Nanobody designs against a putative gamma-glutamylcyclotransferase

The target was a putative gamma-glutamylcyclotransferase from Draconibacterium.

Target sequence, possibly a single domain: MINVFVYGSLLFPEIADGLCGQTVKSEVATLKGFARVAIKGADYPAIIPMKNSEVKGKVLLHLNEKAIGLLAFYEGNEYKIVPVEVETDSLIINAIAFVWKAGYEFLEDFDWNKAQFKSESLEFYRDEIIPATVKEYYNQ

Starting nanobody, numbered sequentially along the chain: EVQLVESGGGLVQAGGSLRLFCAASGFTFSDYTMAWLRQAPGKRREWVALIYTDGSTKYADSVKDRFTISRDNAKNTVSLQMNSLKPEDTAIYFCARIVPGPGLLWGQGTQVTVSS

Co-folded model of the target and the binder:
């Protein structure tokens, strides 16, 4: 069972639950020492190490091996898995996070826009990207 | 670096045809589900067609039976054949890489204008 800190598309239950095939328990959480940034030509974000910065997101709780396999496939090769500590209202929780490992030249200098993602992208992710991801995962 | 470069757009009369091309580089093309998206002026970006790694396809209802997506893994290209074009097909068309990965990554787009 592993906890995962999420900060982008997986903040939305429509995406996280759809990908994992079940309702995923989560809590609002903060990751210190990182900044979230938009990616050039993309509707999903990255996080990178940055002093005196923090990322507000969620921790997905107690994910099993099947869910972790799907999440890792979904995140792909642009990210590395990093052990992190995240803060909830009352606890520090050990988790993993997907941290950008591709070049910084692909990143914007401004934050990802969650509201814009919700209004413009969420329906396509729910209805097409997540089903396509599950299809491709089991067809490999 | 990942690049998707669209081409083949232009002005065409209603009822006409166009073929769009997308050249992909900077990633293992055959491992990815690819897509065409479009955005008309003042409208949200919408998906048009998907092509999976096994070559199977899926289409939005608005273009079904008129548009055909195809891929050439040897040339790292995705194509969109557009037949029976209508003025409402006027948009910027984007090639996109979608799966695996946590979402859409798209090129700069190519303009298609369908006149009546």
């Amino acid at each position: 069972m592993i906890n995962v800190f999420v900060y982008g598309s997986l903040l939305f239950p429509e995406i996280a639950d759809g990908l994992c095939g079940q309702t995923v328990k989560s809590e609002v959480a903060t990751l210190k020492g990182f900044a979230r940034v938009a990616i050039k030509g993309a509707d999903y974000p990255a996080i990178i190490p940055m002093k005196n910065s923090e990322v507000k997101g969620k921790v997905l709780l107690h994910l099993n091996e099947k869910a972790i396999g799907l999440l890792a496939f979904y995140e792909g090769n642009e990210y590395k898995i990093v052990p992190v500590e995240v803060e909830t209202d009352s606890l520090i929780i050990n988790a993993i996070a997907f941290v950008w490992k591709a070049g910084y030249e692909f990143l914007e200098d401004f934050d990802w826009n969650k509201a814009q993602f919700k209004s413009e992208s969420l329906e396509f992710y729910r209805d097409e990207i997540i089903p396509a991801t599950v299809k491709e995962y089991y067809n490999q | 670096e990942v690049q998707l470069v669209e081409s083949g757009g232009g002005l065409v009369q209603a009822g006409g045809s166009l073929r769009l091309f997308c050249a992909a580089s900077g990633f293992t093309f055959s491992d990815y589900t690819m897509a065409w998206l479009r955005q008309a002026p003042g409208k949200r970006r919408e998906w048009v067609a998907l092509i999976y790694t096994d070559g199977s396809t899926k289409y939005a209802d608005s273009v079904k039976d008129r548009f055909t997506i195809s891929r050439d893994n040897a040339k790292n290209t995705v194509s969109l054949q557009m037949n029976s074009l209508k003025p409402e097909d006027t948009a910027i068309y984007f090639c996109a890489r979608i799966v695996p990965g946590p979402g859409l990554l798209w090129g700069q787009g190519t303009q298609v204008t369908v006149s009546s």

All structures and binding effects described here were computed, and none was measured.

The first design, with serine in place of Pro100 in the binder's CDR3, was predicted to bind less tightly than the starting nanobody, which remained the incumbent. Proline had rested against the target's Phe73, whereas serine only grazed Phe73, Tyr74 and Gly76. A small polar side chain probably made a poorer partner for the aromatic ring.

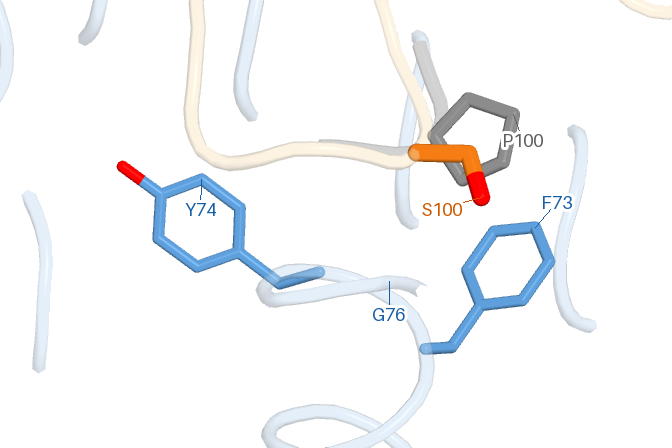
Serine in place of Pro100 beside the target's Phe73, Tyr74 and Gly76, with the old side chain gray, the new one orange and target residues blue. The close-ups each come from a single predicted structure, whose polar contacts are dashed; the text counts only contacts that most of the models share.

Arginine in place of Tyr52 in CDR2, with leucine in place of Gly103 and threonine in place of Leu104 in CDR3, underperformed the incumbent by a wide predicted margin. Tyr52 had lain against the target's Ala132, Lys135 and Glu136, and Leu104 against its Asp43, Phe124 and Ile129. The variant could not be placed reliably, so its contacts were unknown and no single replacement could be blamed.

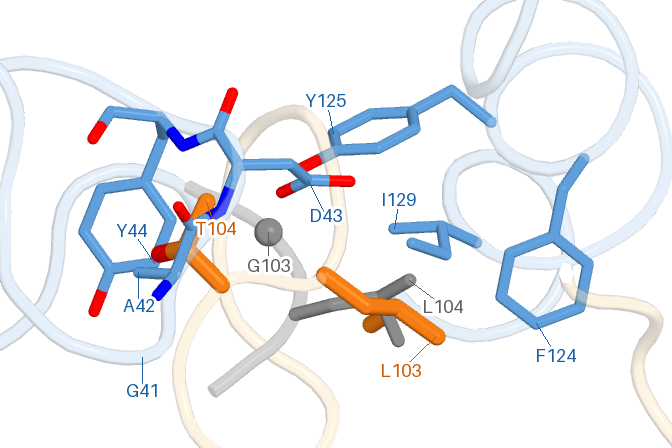
Leucine at 103 and threonine at 104, laid onto the earlier design's pose near the target's Asp43, Tyr44, Phe124 and Tyr125.

Next to the incumbent, a design with leucine in place of Ile98 in CDR3 was expected to bind about equally well. Isoleucine had made no consistent contact, while leucine reached the target's Phe124. That extra nonpolar contact brought no clear benefit, and the replacement was not kept.

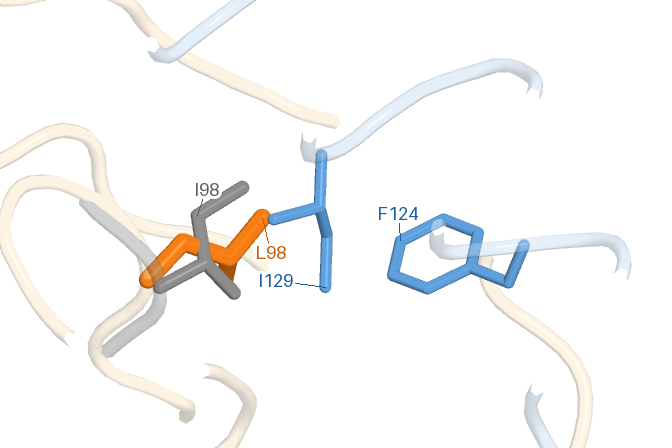
Leucine in place of Ile98, with the target's Phe124 and Ile129.

Given proline in place of Leu104, the binder was predicted to bind far more readily, and this design became the incumbent. Leucine's backbone had hydrogen-bonded to the target's Asp43 and Tyr125. Proline, which has no amide hydrogen to donate, gave up those bonds and sat against the target's Phe124 and Tyr125. The backbone bond from the binder's Trp106 to the target's Gly41 also disappeared. These losses made the gain hard to explain from contacts alone, but the ring may have held CDR3 in a favorable shape.

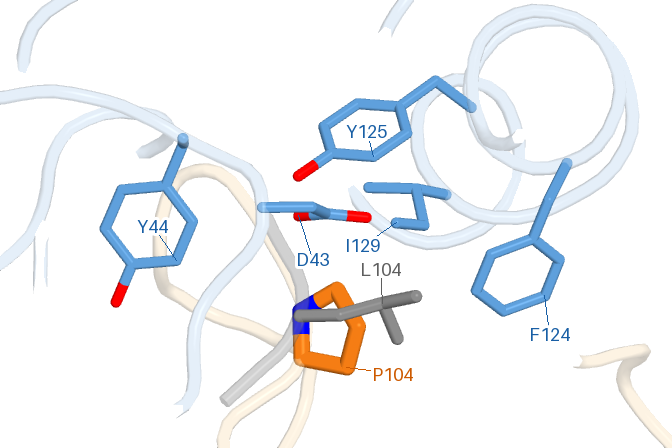
Proline in place of Leu104 among the target's Asp43, Phe124, Tyr125 and Ile129.

Asparagine in place of Pro104 appeared to compromise modelled binding, and proline stayed. Asparagine restored the backbone bonds to the target's Asp43 and Tyr125 and added a side-chain bond to Asp43, while the binder's Trp106 regained its bond to Gly41. A richer hydrogen-bond network apparently did not make up for a rigid, nonpolar ring.

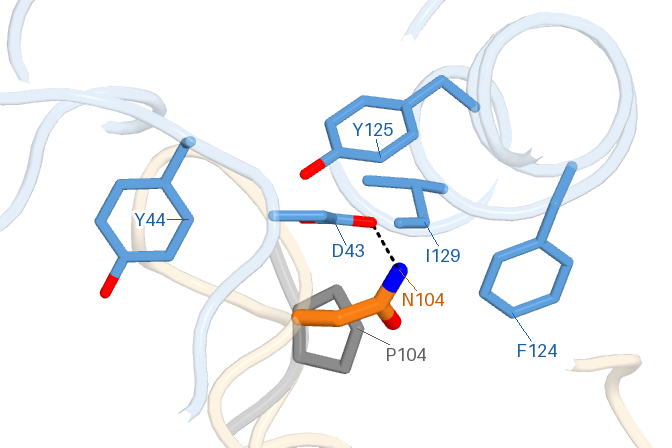
Asparagine in place of Pro104, with the target's Asp43, Phe124 and Tyr125.

With proline in place of Val99 in CDR3, predicted binding was greatly reduced, and the design was set aside. Valine had fitted against Ala132, Thr133 and Glu136 on a target helix, but proline only brushed Tyr74 and Thr133. The binder shifted, its Pro100 moving from the target's Phe73 to Ile129, and a new salt bridge from its Arg44 to the target's Glu123 did not compensate. Proline here probably bent the loop away from its fit.

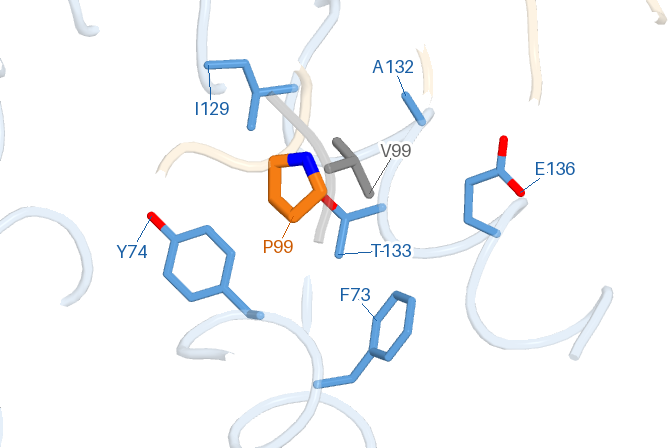
Proline in place of Val99, with the target's Tyr74, Ala132, Thr133 and Glu136.

A design with glutamate in place of Thr53, phenylalanine in place of Asp54 and tyrosine in place of Gly103 was computed to bind far less tightly than the incumbent. In CDR2, Thr53 had hydrogen-bonded to the target's Glu136, and Asp54 had paired with its Lys135. No dependable arrangement emerged for the variant. Charge repulsion, a forfeited salt bridge and crowding at 103 were all plausible causes.

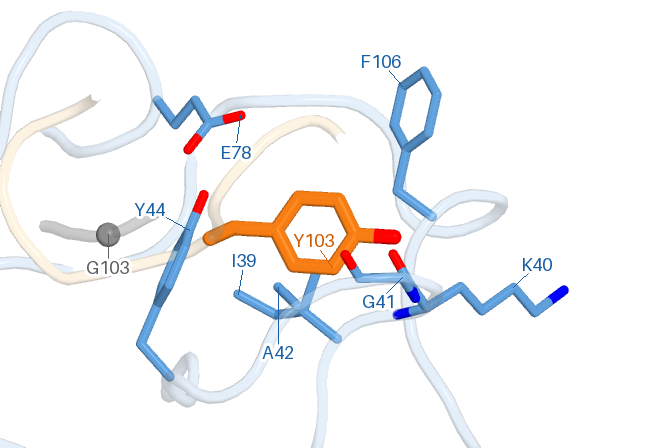
Tyrosine in place of Gly103, laid onto the earlier design's pose near the target's Lys40, Ala42, Tyr44 and Glu78.

Glutamate in place of Tyr52, arginine in place of Val99 and tyrosine in place of Pro102 together fell far short of the incumbent in the predictions. Glu52 formed a salt bridge with the target's Lys135, and Arg99 with its Glu136. However, Pro102 had nestled among the target's Tyr44, Tyr74, Glu75 and Tyr79, with backbone bonds to Tyr74 and Tyr125, and tyrosine lay against Ala42 and Asp43 instead. The binder's Thr53 and Gly101 also lost backbone bonds. Leaving that pocket may have outweighed the new charge pairs, though the effects could not be separated.

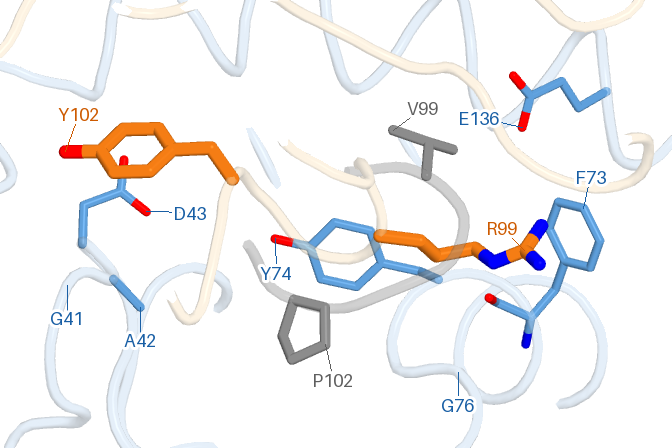
Tyrosine at 102 and arginine at 99, with the old binder laid onto the new pose, near the target's Ala42, Asp43, Phe73, Tyr74 and Glu136.

Compared with the incumbent, the design with glutamine in place of Gly103 was expected to bind far worse. Glycine had only skimmed the target's Tyr44, Tyr125 and Ile129. Glutamine gained a backbone bond to Tyr44, but the binder's Pro102 lost its hold on the target's Tyr79 and Tyr125, and Pro104 lost Phe124. Glycine probably mattered because its size or backbone freedom let both neighbors settle.

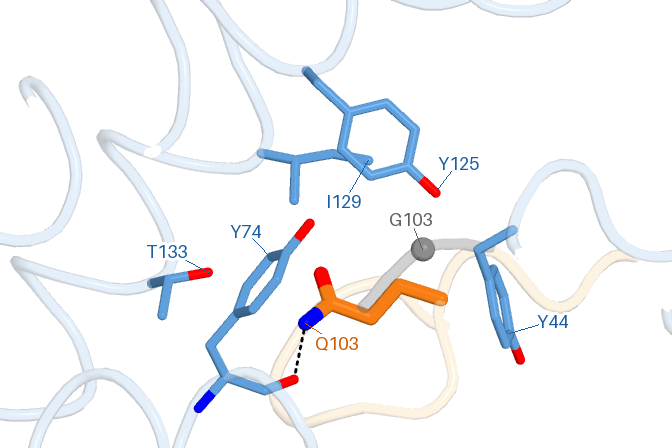
Glutamine in place of Gly103, with the target's Tyr44, Tyr125 and Ile129.

With glutamine in place of Pro104, the binder was predicted to engage the target less readily. Like asparagine, glutamine hydrogen-bonded to the target's Asp43 and Tyr125 and brought back the bond between the binder's Trp106 and the target's Gly41. It also touched the target's Phe124 and Ile129. Leucine, asparagine and glutamine had all made similar backbone bonds and all trailed proline, which suggested that loop shape mattered more.

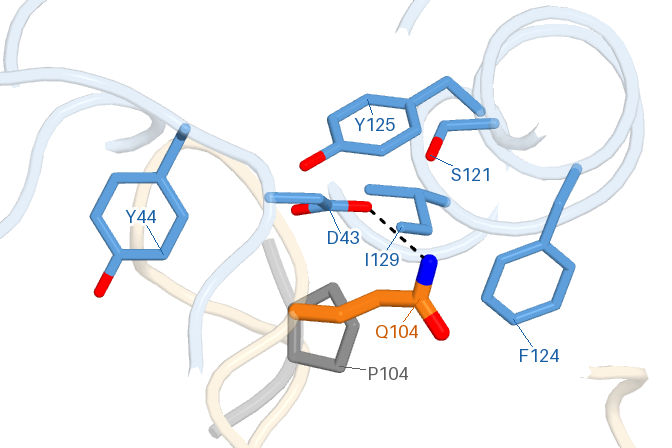
Glutamine in place of Pro104, with the target's Asp43, Phe124, Tyr125 and Ile129.

Alanine in place of Tyr32 in CDR1, with tryptophan in place of Leu50 and valine in place of Tyr52 in CDR2, appeared to compromise modelled binding severely. Tryptophan lay against the target's Glu128, whereas leucine had met Phe124, and neither alanine nor valine kept a stable contact. The binder's Trp47 lost the target's Glu128, and its Thr53 lost the bonds to Glu136. The combination seemed to loosen the grip on this stretch of the target.

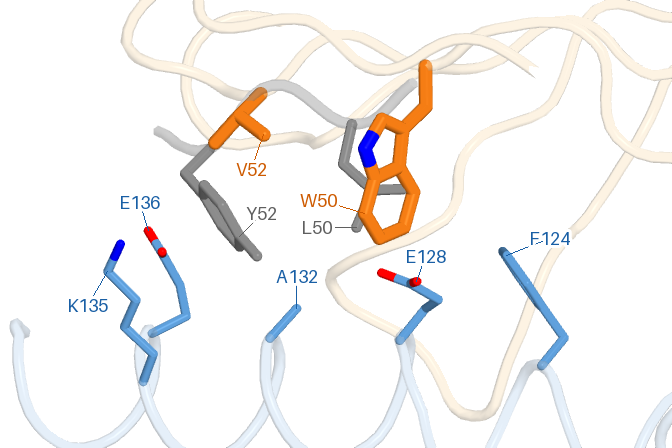
Valine at 52 and tryptophan at 50, with the target's Phe124, Glu128, Ala132, Lys135 and Glu136.

With isoleucine in place of Val99, tryptophan in place of Pro100 and tyrosine in place of Gly101, predicted binding dropped sharply. Val99 and Pro100 had supplied close nonpolar contacts, and Gly101 a backbone bond to the target's Tyr74. The variant had no trustworthy placement, perhaps because the enlarged loop no longer fitted.

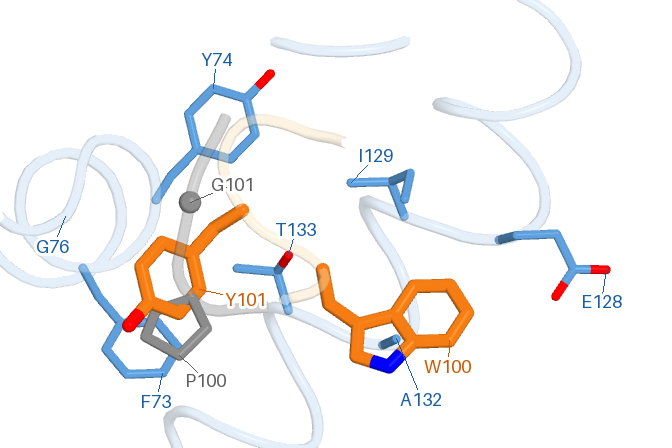
Tyrosine at 101 and tryptophan at 100, with the target's Phe73, Tyr74, Ile129 and Thr133.

Tyrosine in place of Pro102, this time alone, was computed to bind far less tightly than the incumbent. No credible complex was obtained, so new contacts could not be read. This replacement was thus sufficient for a large loss, probably because the target's pocket of Tyr44, Tyr74, Glu75 and Tyr79 suited a compact ring and had no room for a long aromatic one.

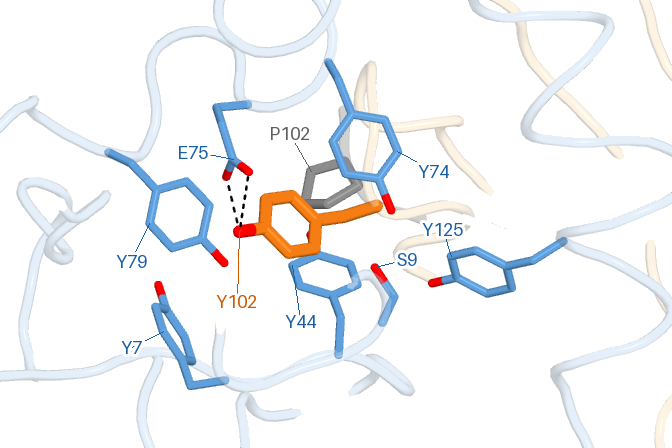
Tyrosine in place of Pro102, with the target's Tyr44, Tyr74, Glu75, Tyr79 and Tyr125.

Arginine in place of Tyr32 underperformed the incumbent in the predictions. Both side chains made only glancing contact with the target's Asn77. Elsewhere, the binder's Val99 gained contact with the target's Phe73, and its Trp106 bonded again to Gly41. The contacts did not explain the decline.

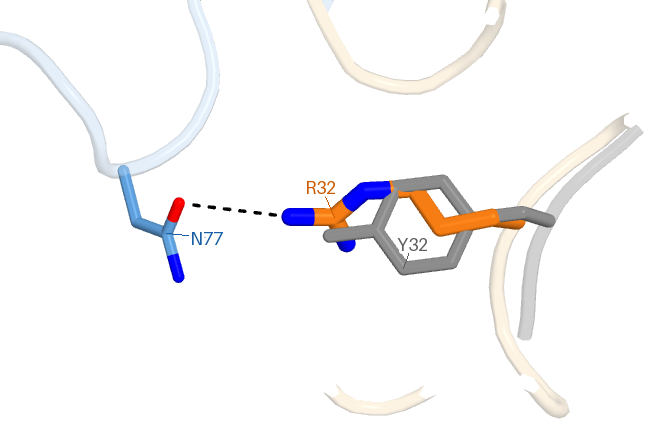
Arginine in place of Tyr32 beside the target's Asn77.

Next to the incumbent, a design with serine in place of Asp31 in CDR1, glutamate in place of Asp54 and leucine in place of Ile98 was expected to bind better, and all three were carried forward. Position 31 had no lasting contact before or after, and Glu54 preserved the salt bridge to the target's Lys135. Leu98 reached the target's Phe124 and Ile129, while the binder's Pro104 let go of Phe124 and its Lys58 lost close contact with Glu128. Leu98 alone had been neutral in the starting nanobody, so the gain could not be assigned to any one replacement.

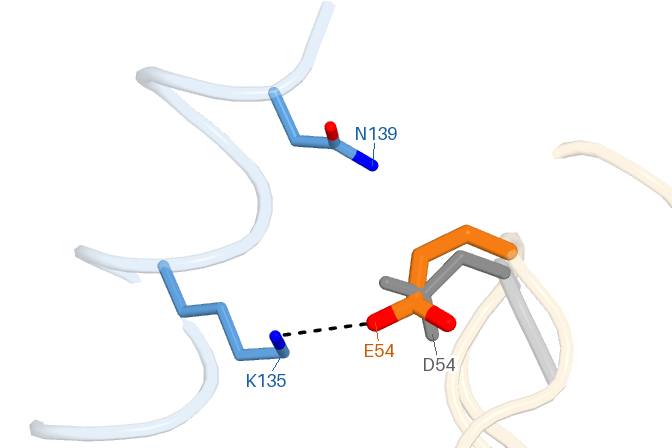
Glutamate in place of Asp54, with the target's Lys135 and Asn139.

Given isoleucine in place of Thr33 in CDR1, the binder was predicted to bind more readily, and this design became the incumbent. Threonine's hydrogen bond to the target's Glu136 gave way to nonpolar contact with the same residue. The binder's Leu50 and Lys58 gained contact with the target's Phe124 and Glu128, respectively. Meanwhile its Tyr52 lost the target's Ala132, Lys135 and Glu136, and its Glu54 came near the like-charged Glu136. Closer nonpolar fit may have outweighed those costs, but the contacts were mixed.

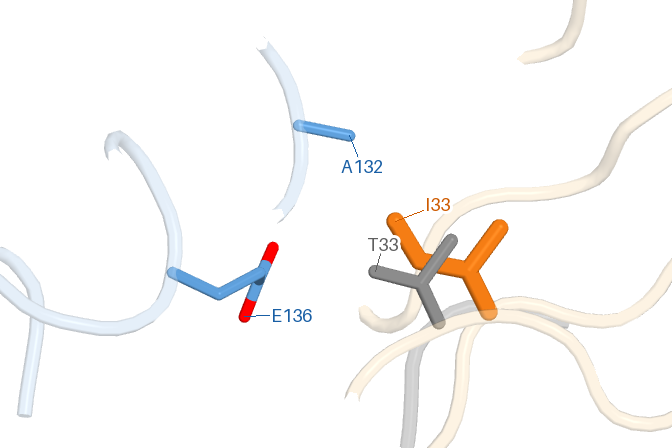
Isoleucine in place of Thr33, with the target's Ala132 and Glu136.

Valine in place of Thr53, leucine in place of Gly101 and phenylalanine in place of Gly103 appeared to weaken modelled binding greatly. All three original residues had touched the target only lightly in the incumbent, yet the variant could not be positioned with confidence. Bulk at the glycines flanking Pro102 was a likely cause, consistent with glutamine at 103, though it was not isolated here.

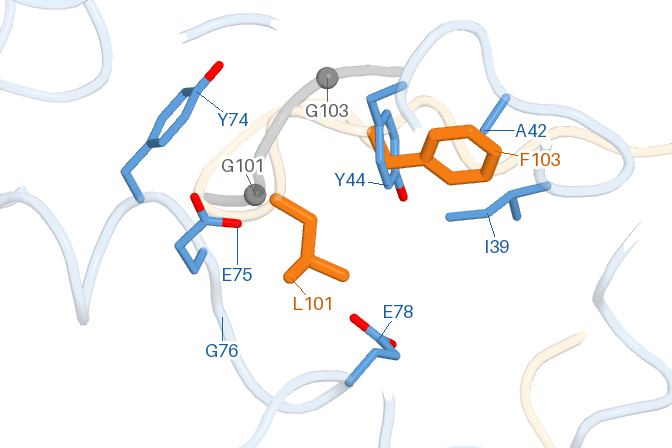
Phenylalanine at 103 and leucine at 101, laid onto the earlier design's pose near the target's Tyr44, Tyr74, Glu75 and Glu78.

The best design overall carried Ser31, Ile33, Glu54, Leu98 and Pro104. It was predicted to bind far better than the starting nanobody, with a confidently modelled interface.

Its sequence: EVQLVESGGGLVQAGGSLRLFCAASGFTFSSYIMAWLRQAPGKRREWVALIYTEGSTKYADSVKDRFTISRDNAKNTVSLQMNSLKPEDTAIYFCARLVPGPGPLWGQGTQVTVSS

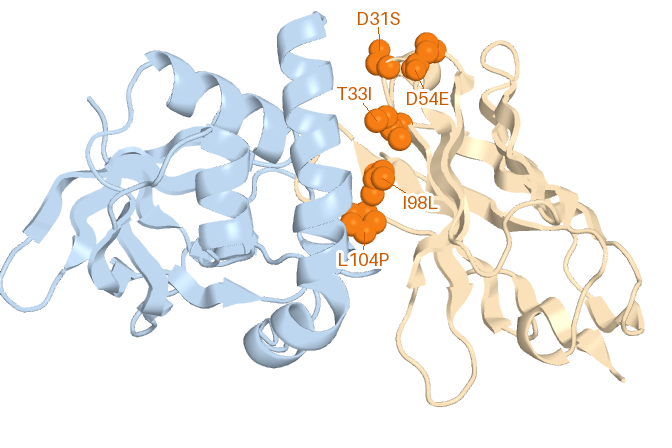
The whole final complex, with the target pale blue, the binder pale orange and side chains that differ from the start as orange spheres.

For this target, the predictions favored a compact, largely nonpolar CDR3. The binder's Pro102 filled the target's tyrosine-lined pocket and bonded through its backbone to Tyr74 and Tyr125. Around it, the preferred residues were valine at 99 against the target's helix at Ile129 to Glu136, proline at 100 against Phe73, glycine at 103 and proline at 104 beside Asp43 and Tyr125. Gly101 was also kept, though it was never changed alone. Outside CDR3, isoleucine at 33 was favored over threonine against the target's Glu136.

Other contacts supported the interface without being tested singly. The binder's Trp47, Leu50 and Leu98 covered the target's Phe124, and its Trp106 lay along Gly41 to Asp43. Its Lys58 and Arg97 paired with the target's Glu128 and Glu78, and its Arg44 bonded to the backbone of Ser119.

The predictions argued against added bulk at 102 or 103, proline at 99, serine at 100, arginine at 32 and trading Pro104 for extra hydrogen bonds. On this surface, they generally rewarded the shape and snug fit of the loop over additional polar contacts.